Client: How does a nanobody grip a surface where acidic side chains sit beside exposed nonpolar ones? My target is a lipoyl-binding domain-containing protein from Planctomycetota.

Target sequence: MIKEVTLPKISDNVDTGQVIDVLVDVGDTVDEEQSLIELETEKATFEVPSPIKGKISEIDIHKGDEIRTGQMIMKIDTEQEE

Starting nanobody: QVQLVESGGGLVQAGGSLRLSCAASGITDDNYRMGWYRQAPGKERELVAGIVLIVGYTYYADSVKGRFTISRDNAKNTVYLQMNSLKPEDTAVYYCAAGRDFARELDYWGQGTQVTVSS

Structure prediction before any mutation:
Amino acid sequence: MIKEVTLPKISDNVDTGQVIDVLVDVGDTVDEEQSLIELETEKATFEVPSPIKGKISEIDIHKGDEIRTGQMIMKIDTEQEE
Amino acid sequence: QVQLVESGGGLVQAGGSLRLSCAASGITDDNYRMGWYRQAPGKERELVAGIVLIVGYTYYADSVKGRFTISRDNAKNTVYLQMNSLKPEDTAVYYCAAGRDFARELDYWGQGTQVTVSS
């Protein structure tokens, strides 16, 4: 089953961030908590962890992009429900 | 030396609510990731919810999204898990965990608190 990973709310006054790095590739298997991207915001730089385990099927963002809350960043195939 | 102490577990009927607390000591800056995990009998430990402390970024397992809320007390090193609309499948030992924000694994774990949801 393919699930969309979106950027959830960062904080009350931070709605955007710049993608500093994309830490995974299409075809990679990731675990829960495994970092997907490094994101720089006005408040701090941090890594965005995966909320789910699965195989990366699509990456919709690139290094240097500005992204915002609610934007889809990746799709992950969970292998469950198959 | 980071120490995590969970509280708030118990027995609750399906549809009910519980609030778990994780009191952290030894965390001296916000460069930590904290979260809640659970393990039901015979199953692997799984992510429930997490928070990246420096920015307040939260993330949830699909199975709890919309029902559970992770939050932090800004004045204290305490992280909460508000659990609403509880189901029997939420029955598990719930663990608080923490690690350095850029670490690949969580180094610190609490002893766990039992949550039992009866039908």

Consultant: It has to satisfy the charges while covering the nonpolar patch. With each chain numbered sequentially, binder Arg33, Tyr37 and Tyr59 initially surround target Glu33, while the CDR2 loop lies over target Phe46 and Pro49. All structures and outcomes here are computational predictions, unconfirmed by experiment.

Client: What does Phe102Lys in CDR3 do?

Consultant: It is predicted to stabilize the complex and becomes the best design so far. Phenylalanine rests against target Phe46 and Glu47, whereas lysine keeps only Glu47. Binder Arg33 gains a salt bridge to Glu47, though binder Tyr37 loses its hydrogen bond to target Glu33. Positive charge plausibly suits this acidic neighborhood.

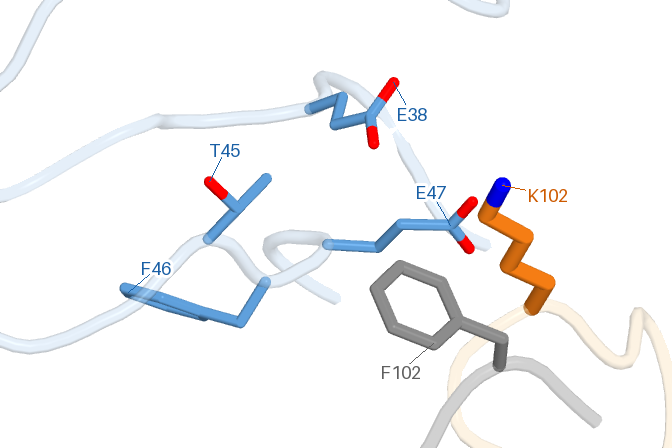
Phe102Lys near target Phe46 and Glu47, with the old side chain gray, the new one orange and target residues blue. Throughout, dashed lines are the polar contacts of just the one model drawn; the text goes by what most predictions agree on, which may be fewer bonds.

Client: Building on that, what about Arg33Tyr in CDR1?

Consultant: This is predicted to destabilize the complex. Arginine forms salt bridges with target Glu33 and Glu47, hydrogen-bonds to Ser35 and the Glu33 backbone, and lies against Pro49. The tyrosine variant has no reliable pose, so I can only infer that its ring fits this polar network poorly.

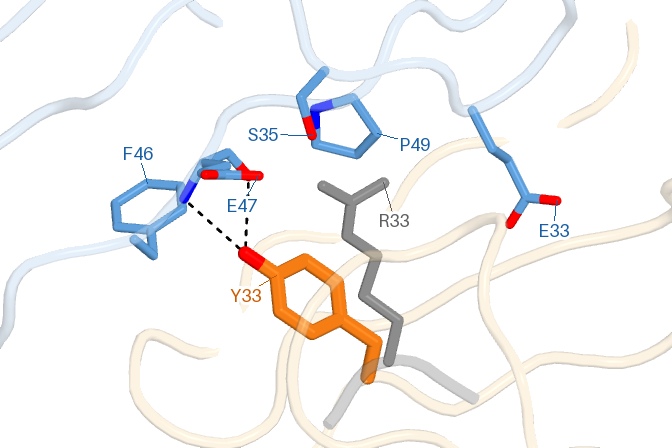
Arg33Tyr with target Glu33, Ser35, Glu47 and Pro49.

Client: And Tyr59Asp in CDR2?

Consultant: A large destabilization is predicted. Tyrosine hydrogen-bonds to target Glu33 and presses against both it and Pro49. The variant's placement is uncertain, but aspartate would remove the ring and bring negative charge toward a glutamate.

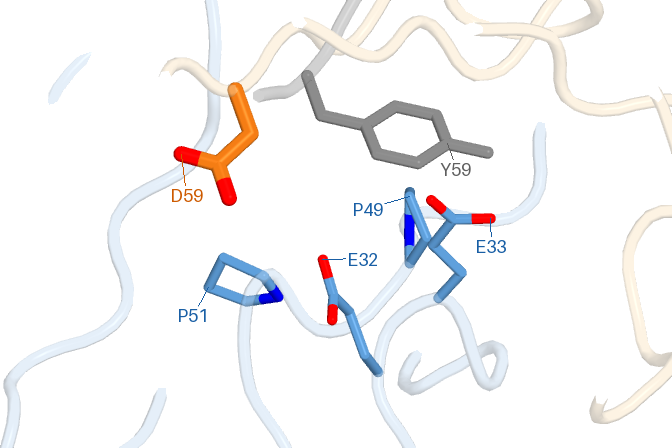
Tyr59Asp with target Glu32, Glu33 and Pro49.

Client: How does Asp101Leu + Asp107Gly fare in CDR3?

Consultant: The pair is predicted to destabilize the complex strongly, leaving no dependable pose. Binder Asp101 hydrogen-bonds to the backbone of target Glu47, which a leucine side chain cannot do. Binder Asp107 has no lasting target contact, though glycine might loosen the loop. Their effects cannot be separated.

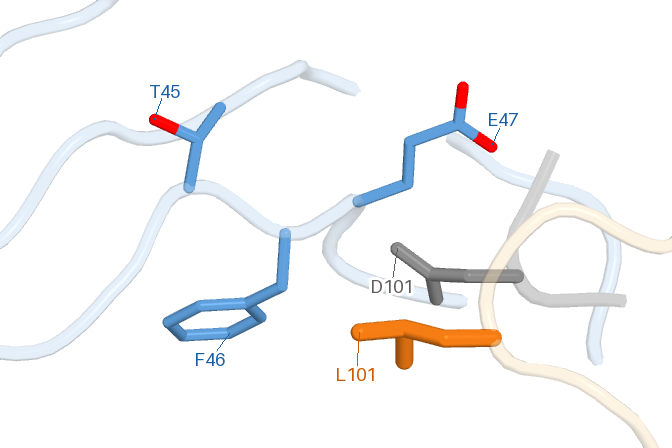
Asp101Leu beside target Thr45, Phe46 and Glu47.

Client: What happens with Arg33Ile + Asp101Glu?

Consultant: Predicted stability is essentially unchanged, so neither mutation is kept. Isoleucine gives up arginine's polar network and only grazes target Glu33 and Pro49. Glutamate retains the hydrogen bond to the target's Glu47 backbone and adds contact with Phe46. Binder Tyr37 regains its bond to target Glu33, while binder Val55 loses target Ile10. Gains may offset losses, and arginine is evidently replaceable in this combination.

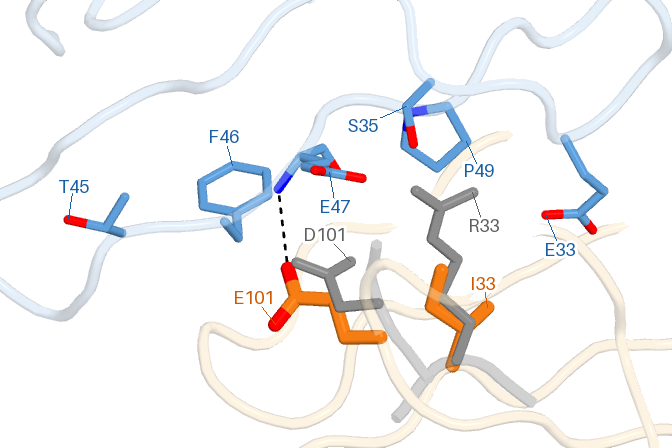
Arg33Ile + Asp101Glu with target Glu33, Phe46, Glu47 and Pro49.

Client: What about Gly56Arg + Arg104Glu?

Consultant: Together they are predicted to destabilize the complex greatly, and the pose becomes unreliable. Binder Gly56 only brushes target Ile10, and binder Arg104 has no steady partner on the target, so lost contacts explain little. A strained CDR2 turn or added negative charge near an acidic target could be responsible.

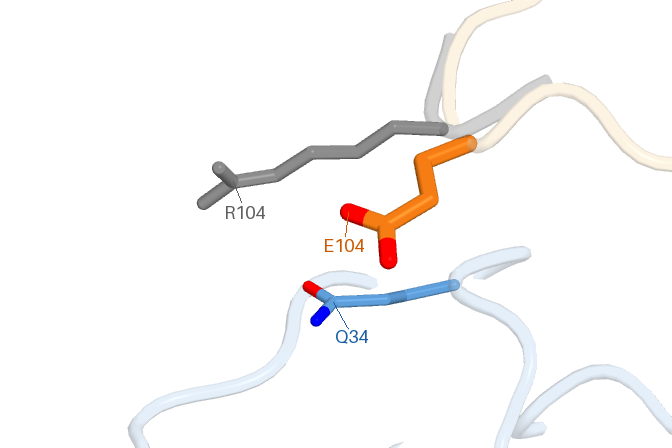
Arg104Glu near target Gln34, with the variant overlaid on the earlier design's pose.

Client: What does the next step, Tyr59Arg, give?

Consultant: It is predicted to destabilize the complex severely, with no trustworthy placement. Arginine could in principle pair with target Glu33, but it lacks the ring that tyrosine lays against Glu33 and Pro49. Since both charges fare badly here, shape probably matters.

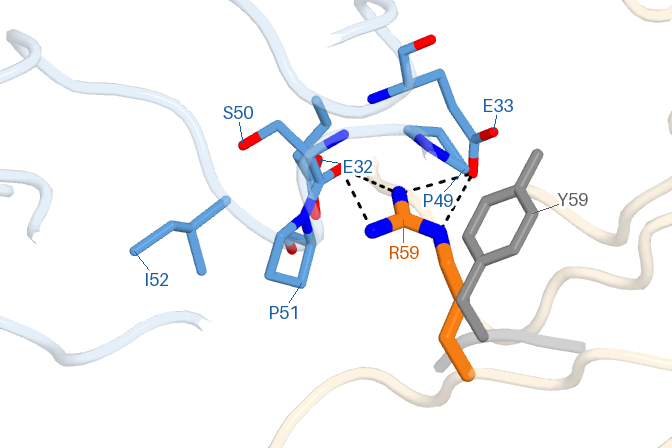
Tyr59Arg among target Glu33, Pro49 and Pro51.

Client: And Arg33Ser + Tyr57His?

Consultant: The prediction is a much less stable complex without a settled pose. Serine is too short to reproduce arginine's network around target Glu33 and Glu47. Binder Tyr57 covers target Pro8, Phe46, Val48 and Pro49, a nonpolar patch that the smaller, more polar histidine may suit less well. Either mutation could be the cause.

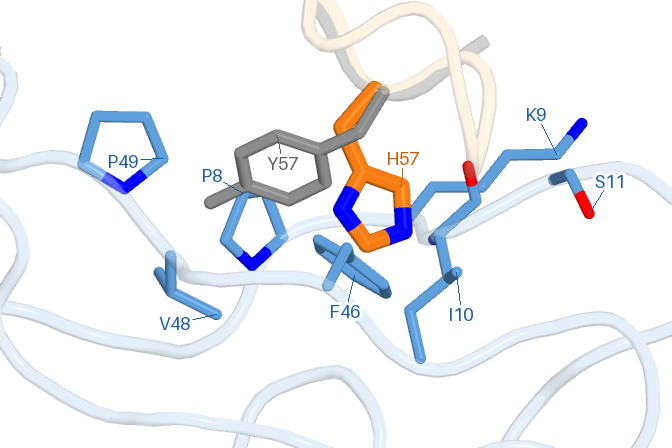
Tyr57His near target Pro8, Phe46, Val48 and Pro49, overlaid on the earlier design's pose.

Client: How about Arg33Asn alone?

Consultant: That is predicted to destabilize the complex markedly, and its pose is uncertain. Asparagine can hydrogen-bond, but lacks arginine's reach toward target Glu33, Ser35 and Glu47 and its long hydrocarbon stem against Pro49. Polarity alone seems insufficient.

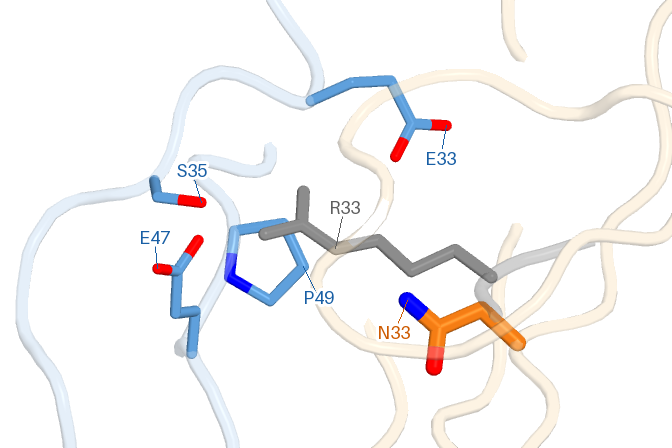
Arg33Asn with target Glu33, Ser35, Glu47 and Pro49.

Client: What comes of Gly56Asn + Tyr59Glu?

Consultant: Strong destabilization is predicted, with no credible pose. Glutamate would trade tyrosine's hydrogen bond and packing for a like charge near target Glu33. That fits the other substitutions at binder position 59, though replacing the glycine beside target Ile10 may contribute.

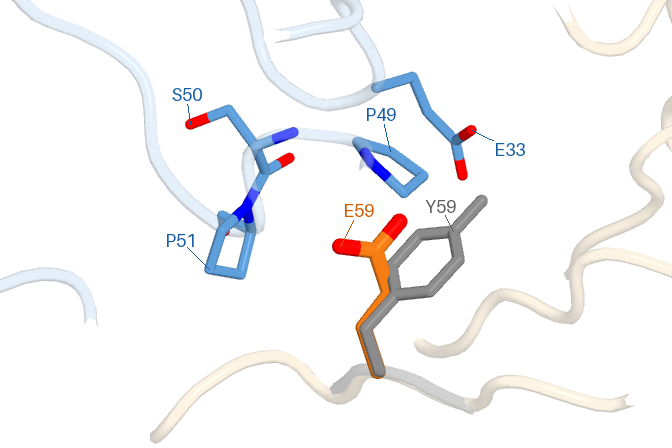
Tyr59Glu near target Glu33 and Pro49, overlaid on the earlier design's pose.

Client: And Val55Ile + Leu106Arg?

Consultant: This pair is predicted to stabilize the complex greatly and is now the best design so far. In CDR2, valine touches target Ile10 and Phe46; isoleucine lies against Ser11, Lys43 and Phe46, and its backbone hydrogen-bonds to Ser11. In CDR3, arginine turns leucine's simple contact with target Glu33 into a salt bridge. Binder Tyr37 recovers its bond to that glutamate, while binder Arg33 loses its salt bridges. Fuller packing and charge pairing may both help, but neither mutation is isolated.

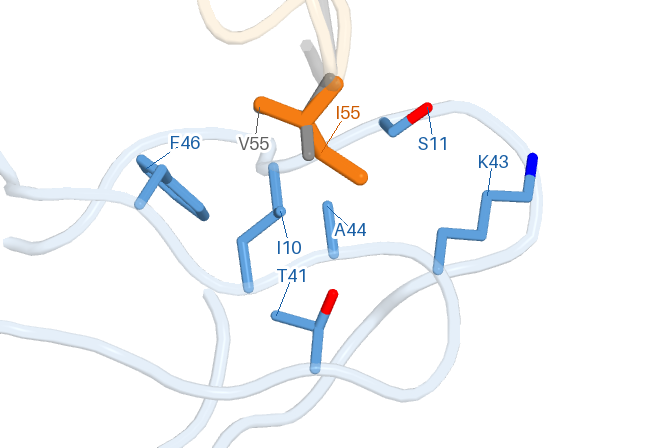
Val55Ile among target Ile10, Ser11, Lys43 and Phe46.

Client: From that design, what does Ile55Leu + Tyr59Asp do?

Consultant: It is predicted to destabilize the complex sharply, leaving the pose unresolved. Leucine branches differently and might fit target Ser11, Lys43 and Phe46 less well. However, losing tyrosine's hold on target Glu33 and Pro49 could suffice, so this says little about leucine.

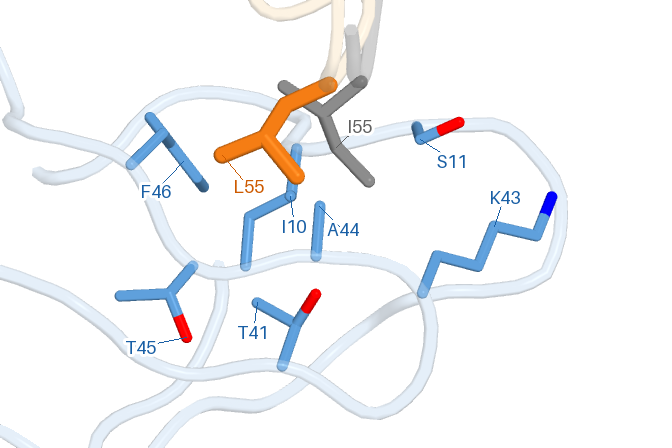
Ile55Leu near target Ser11, Lys43 and Phe46, overlaid on the earlier design's pose.

Client: What about Ile55Ser + Asp101Val?

Consultant: The complex is predicted to be far less stable, with no reliable arrangement. Serine offers little nonpolar surface to target Phe46 or the stem of Lys43. Binder Asp101 by now only skims target Phe46 and Glu47, but valine could alter its loop, so the cause remains shared or uncertain.

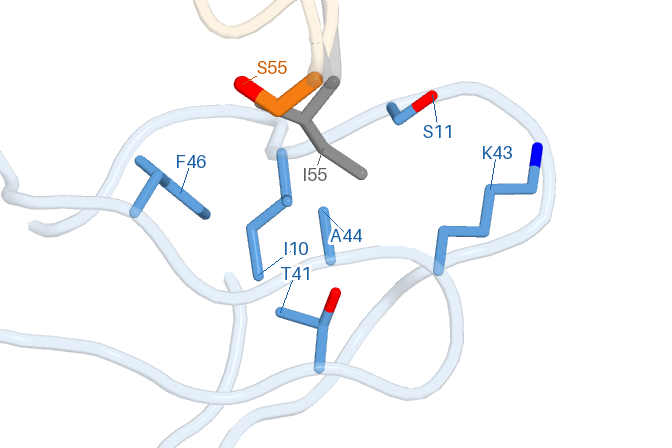
Ile55Ser near target Ser11, Lys43 and Phe46, overlaid on the earlier design's pose.

Client: And Tyr59Asp by itself in this background?

Consultant: It is predicted to destabilize the complex heavily. Tyrosine's hydrogen bond and packing give way to a negative charge close to target Glu33. Binder Tyr37 also loses that glutamate, and binder Arg33 leaves target Pro49, although it regains a salt bridge to target Glu47. Repulsion and the missing ring appear to unsettle the surrounding contacts.

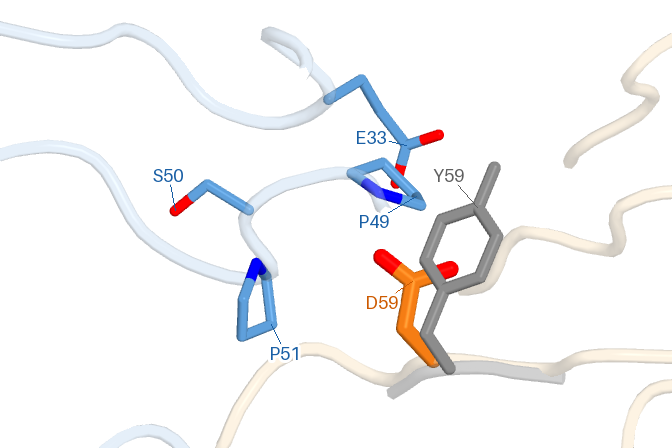
Tyr59Asp beside target Glu33 and Pro49.

Client: How does Ile55Tyr + Tyr59Leu turn out?

Consultant: A major destabilization is predicted, without a dependable pose. Tyrosine may crowd the space isoleucine occupies by target Ser11, Lys43 and Phe46, while leucine cannot supply the hydrogen bond to target Glu33. This step cannot distinguish those explanations.

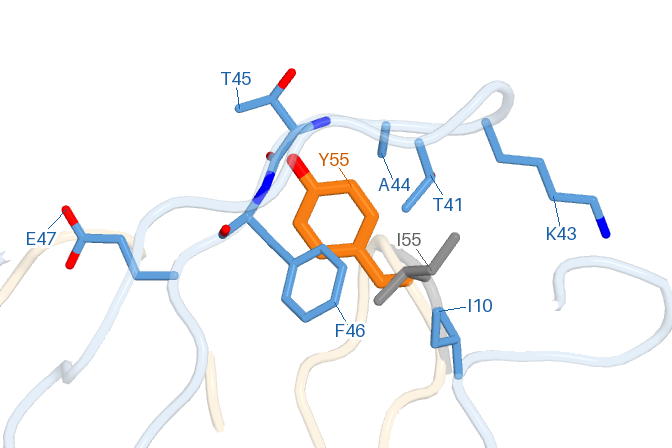
Ile55Tyr near target Lys43 and Phe46, overlaid on the earlier design's pose.

Client: What about Asp107Ala?

Consultant: Predicted stability stays about the same, and the mutation is not kept. Neither side chain makes a persistent target contact, so this CDR3 charge seems dispensable.

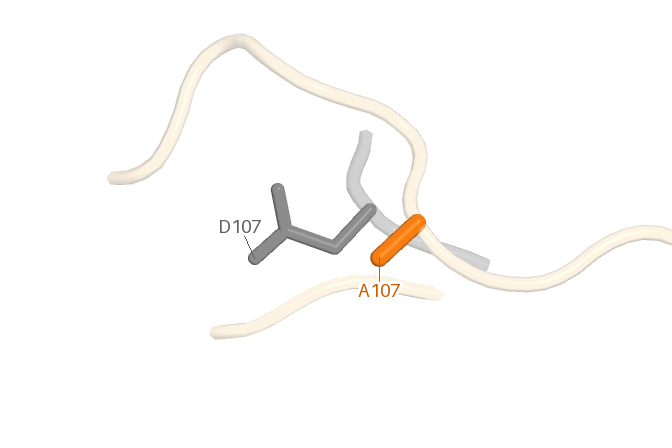
Asp107Ala, with no target residue close enough to draw.

Client: And Gly56Pro?

Consultant: It is predicted to destabilize the complex substantially. Glycine brushes target Ile10, and proline only brushes Ile10 and Ser11. Next door, binder Ile55 gains contact with Ile10 and swaps packing on target Lys43 for a backbone hydrogen bond. Those shifts hardly explain the loss; the turn may need glycine's backbone freedom.

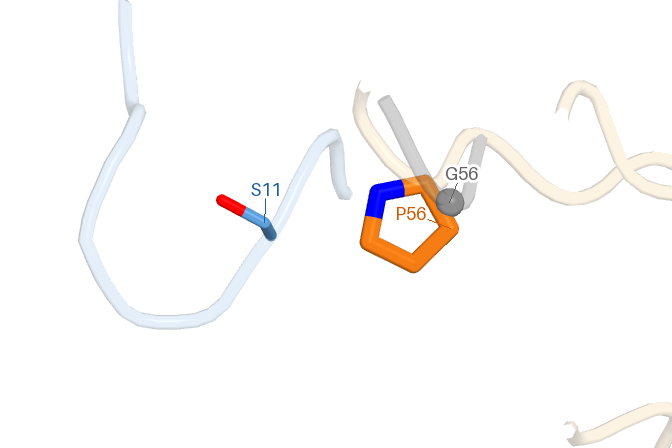
Gly56Pro beside target Ser11.

Client: What does Thr58Leu do?

Consultant: It is predicted to stabilize the complex and is carried forward. Both threonine and leucine make only glancing contact with target Pro8, so the contacts do not explain the gain. An indirect effect on the neighboring binder Tyr57 and Tyr59 is possible.

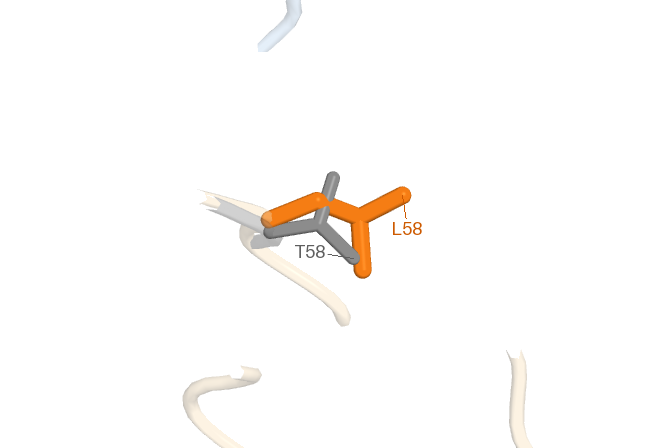
Thr58Leu, with no target residue near enough to show.

Client: Which design is best overall?

Consultant: The one carrying Val55Ile + Thr58Leu + Phe102Lys + Leu106Arg. It is predicted to form a far more stable complex than the starting nanobody, with a confidently modelled interface.

Final sequence: QVQLVESGGGLVQAGGSLRLSCAASGITDDNYRMGWYRQAPGKERELVAGIVLIIGYLYYADSVKGRFTISRDNAKNTVYLQMNSLKPEDTAVYYCAAGRDKARERDYWGQGTQVTVSS

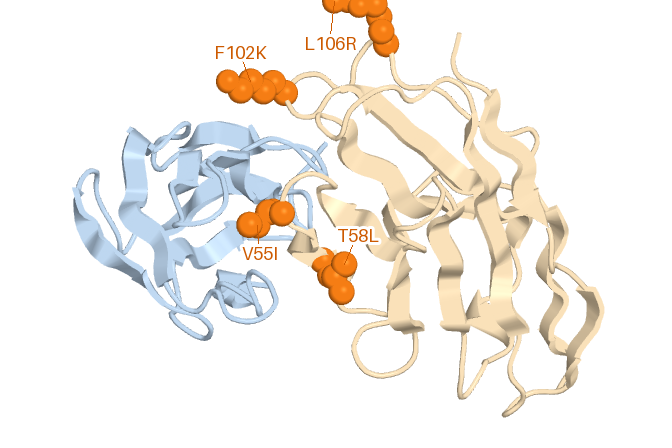
The whole final complex, with the target pale blue, the binder pale orange and side chains that differ from the start as orange spheres.

Client: So what does this target want from a binder?

Consultant: The predictions favor nonpolar cover bordered by hydrogen-bond donors. Binder Tyr57 spreads over target Leu7, Pro8, Ile10, Phe46, Val48 and Pro49, supported by binder Val52 and Ile54, while binder Ile55 fits against target Ser11, Lys43 and Phe46. Binder Tyr59 has the strongest support: its ring meets target Pro49, and its hydroxyl joins binder Tyr37 in bonding to target Glu33. At the edge, binder Leu47 holds target Glu32 through a backbone hydrogen bond, and binder Asp62 pairs with target Lys3.

Near the target's glutamates, the predictions favor long basic side chains at binder positions 33, 102 and possibly 106. Arg106 arrives only alongside Ile55, however, and its salt bridge is not among the final contacts. Leucine is favored at binder position 58 for unclear reasons.

They argue against replacing binder Tyr59, whether with an acid or with arginine, putting proline in place of Gly56, or exchanging Arg33 for tyrosine or a short polar residue.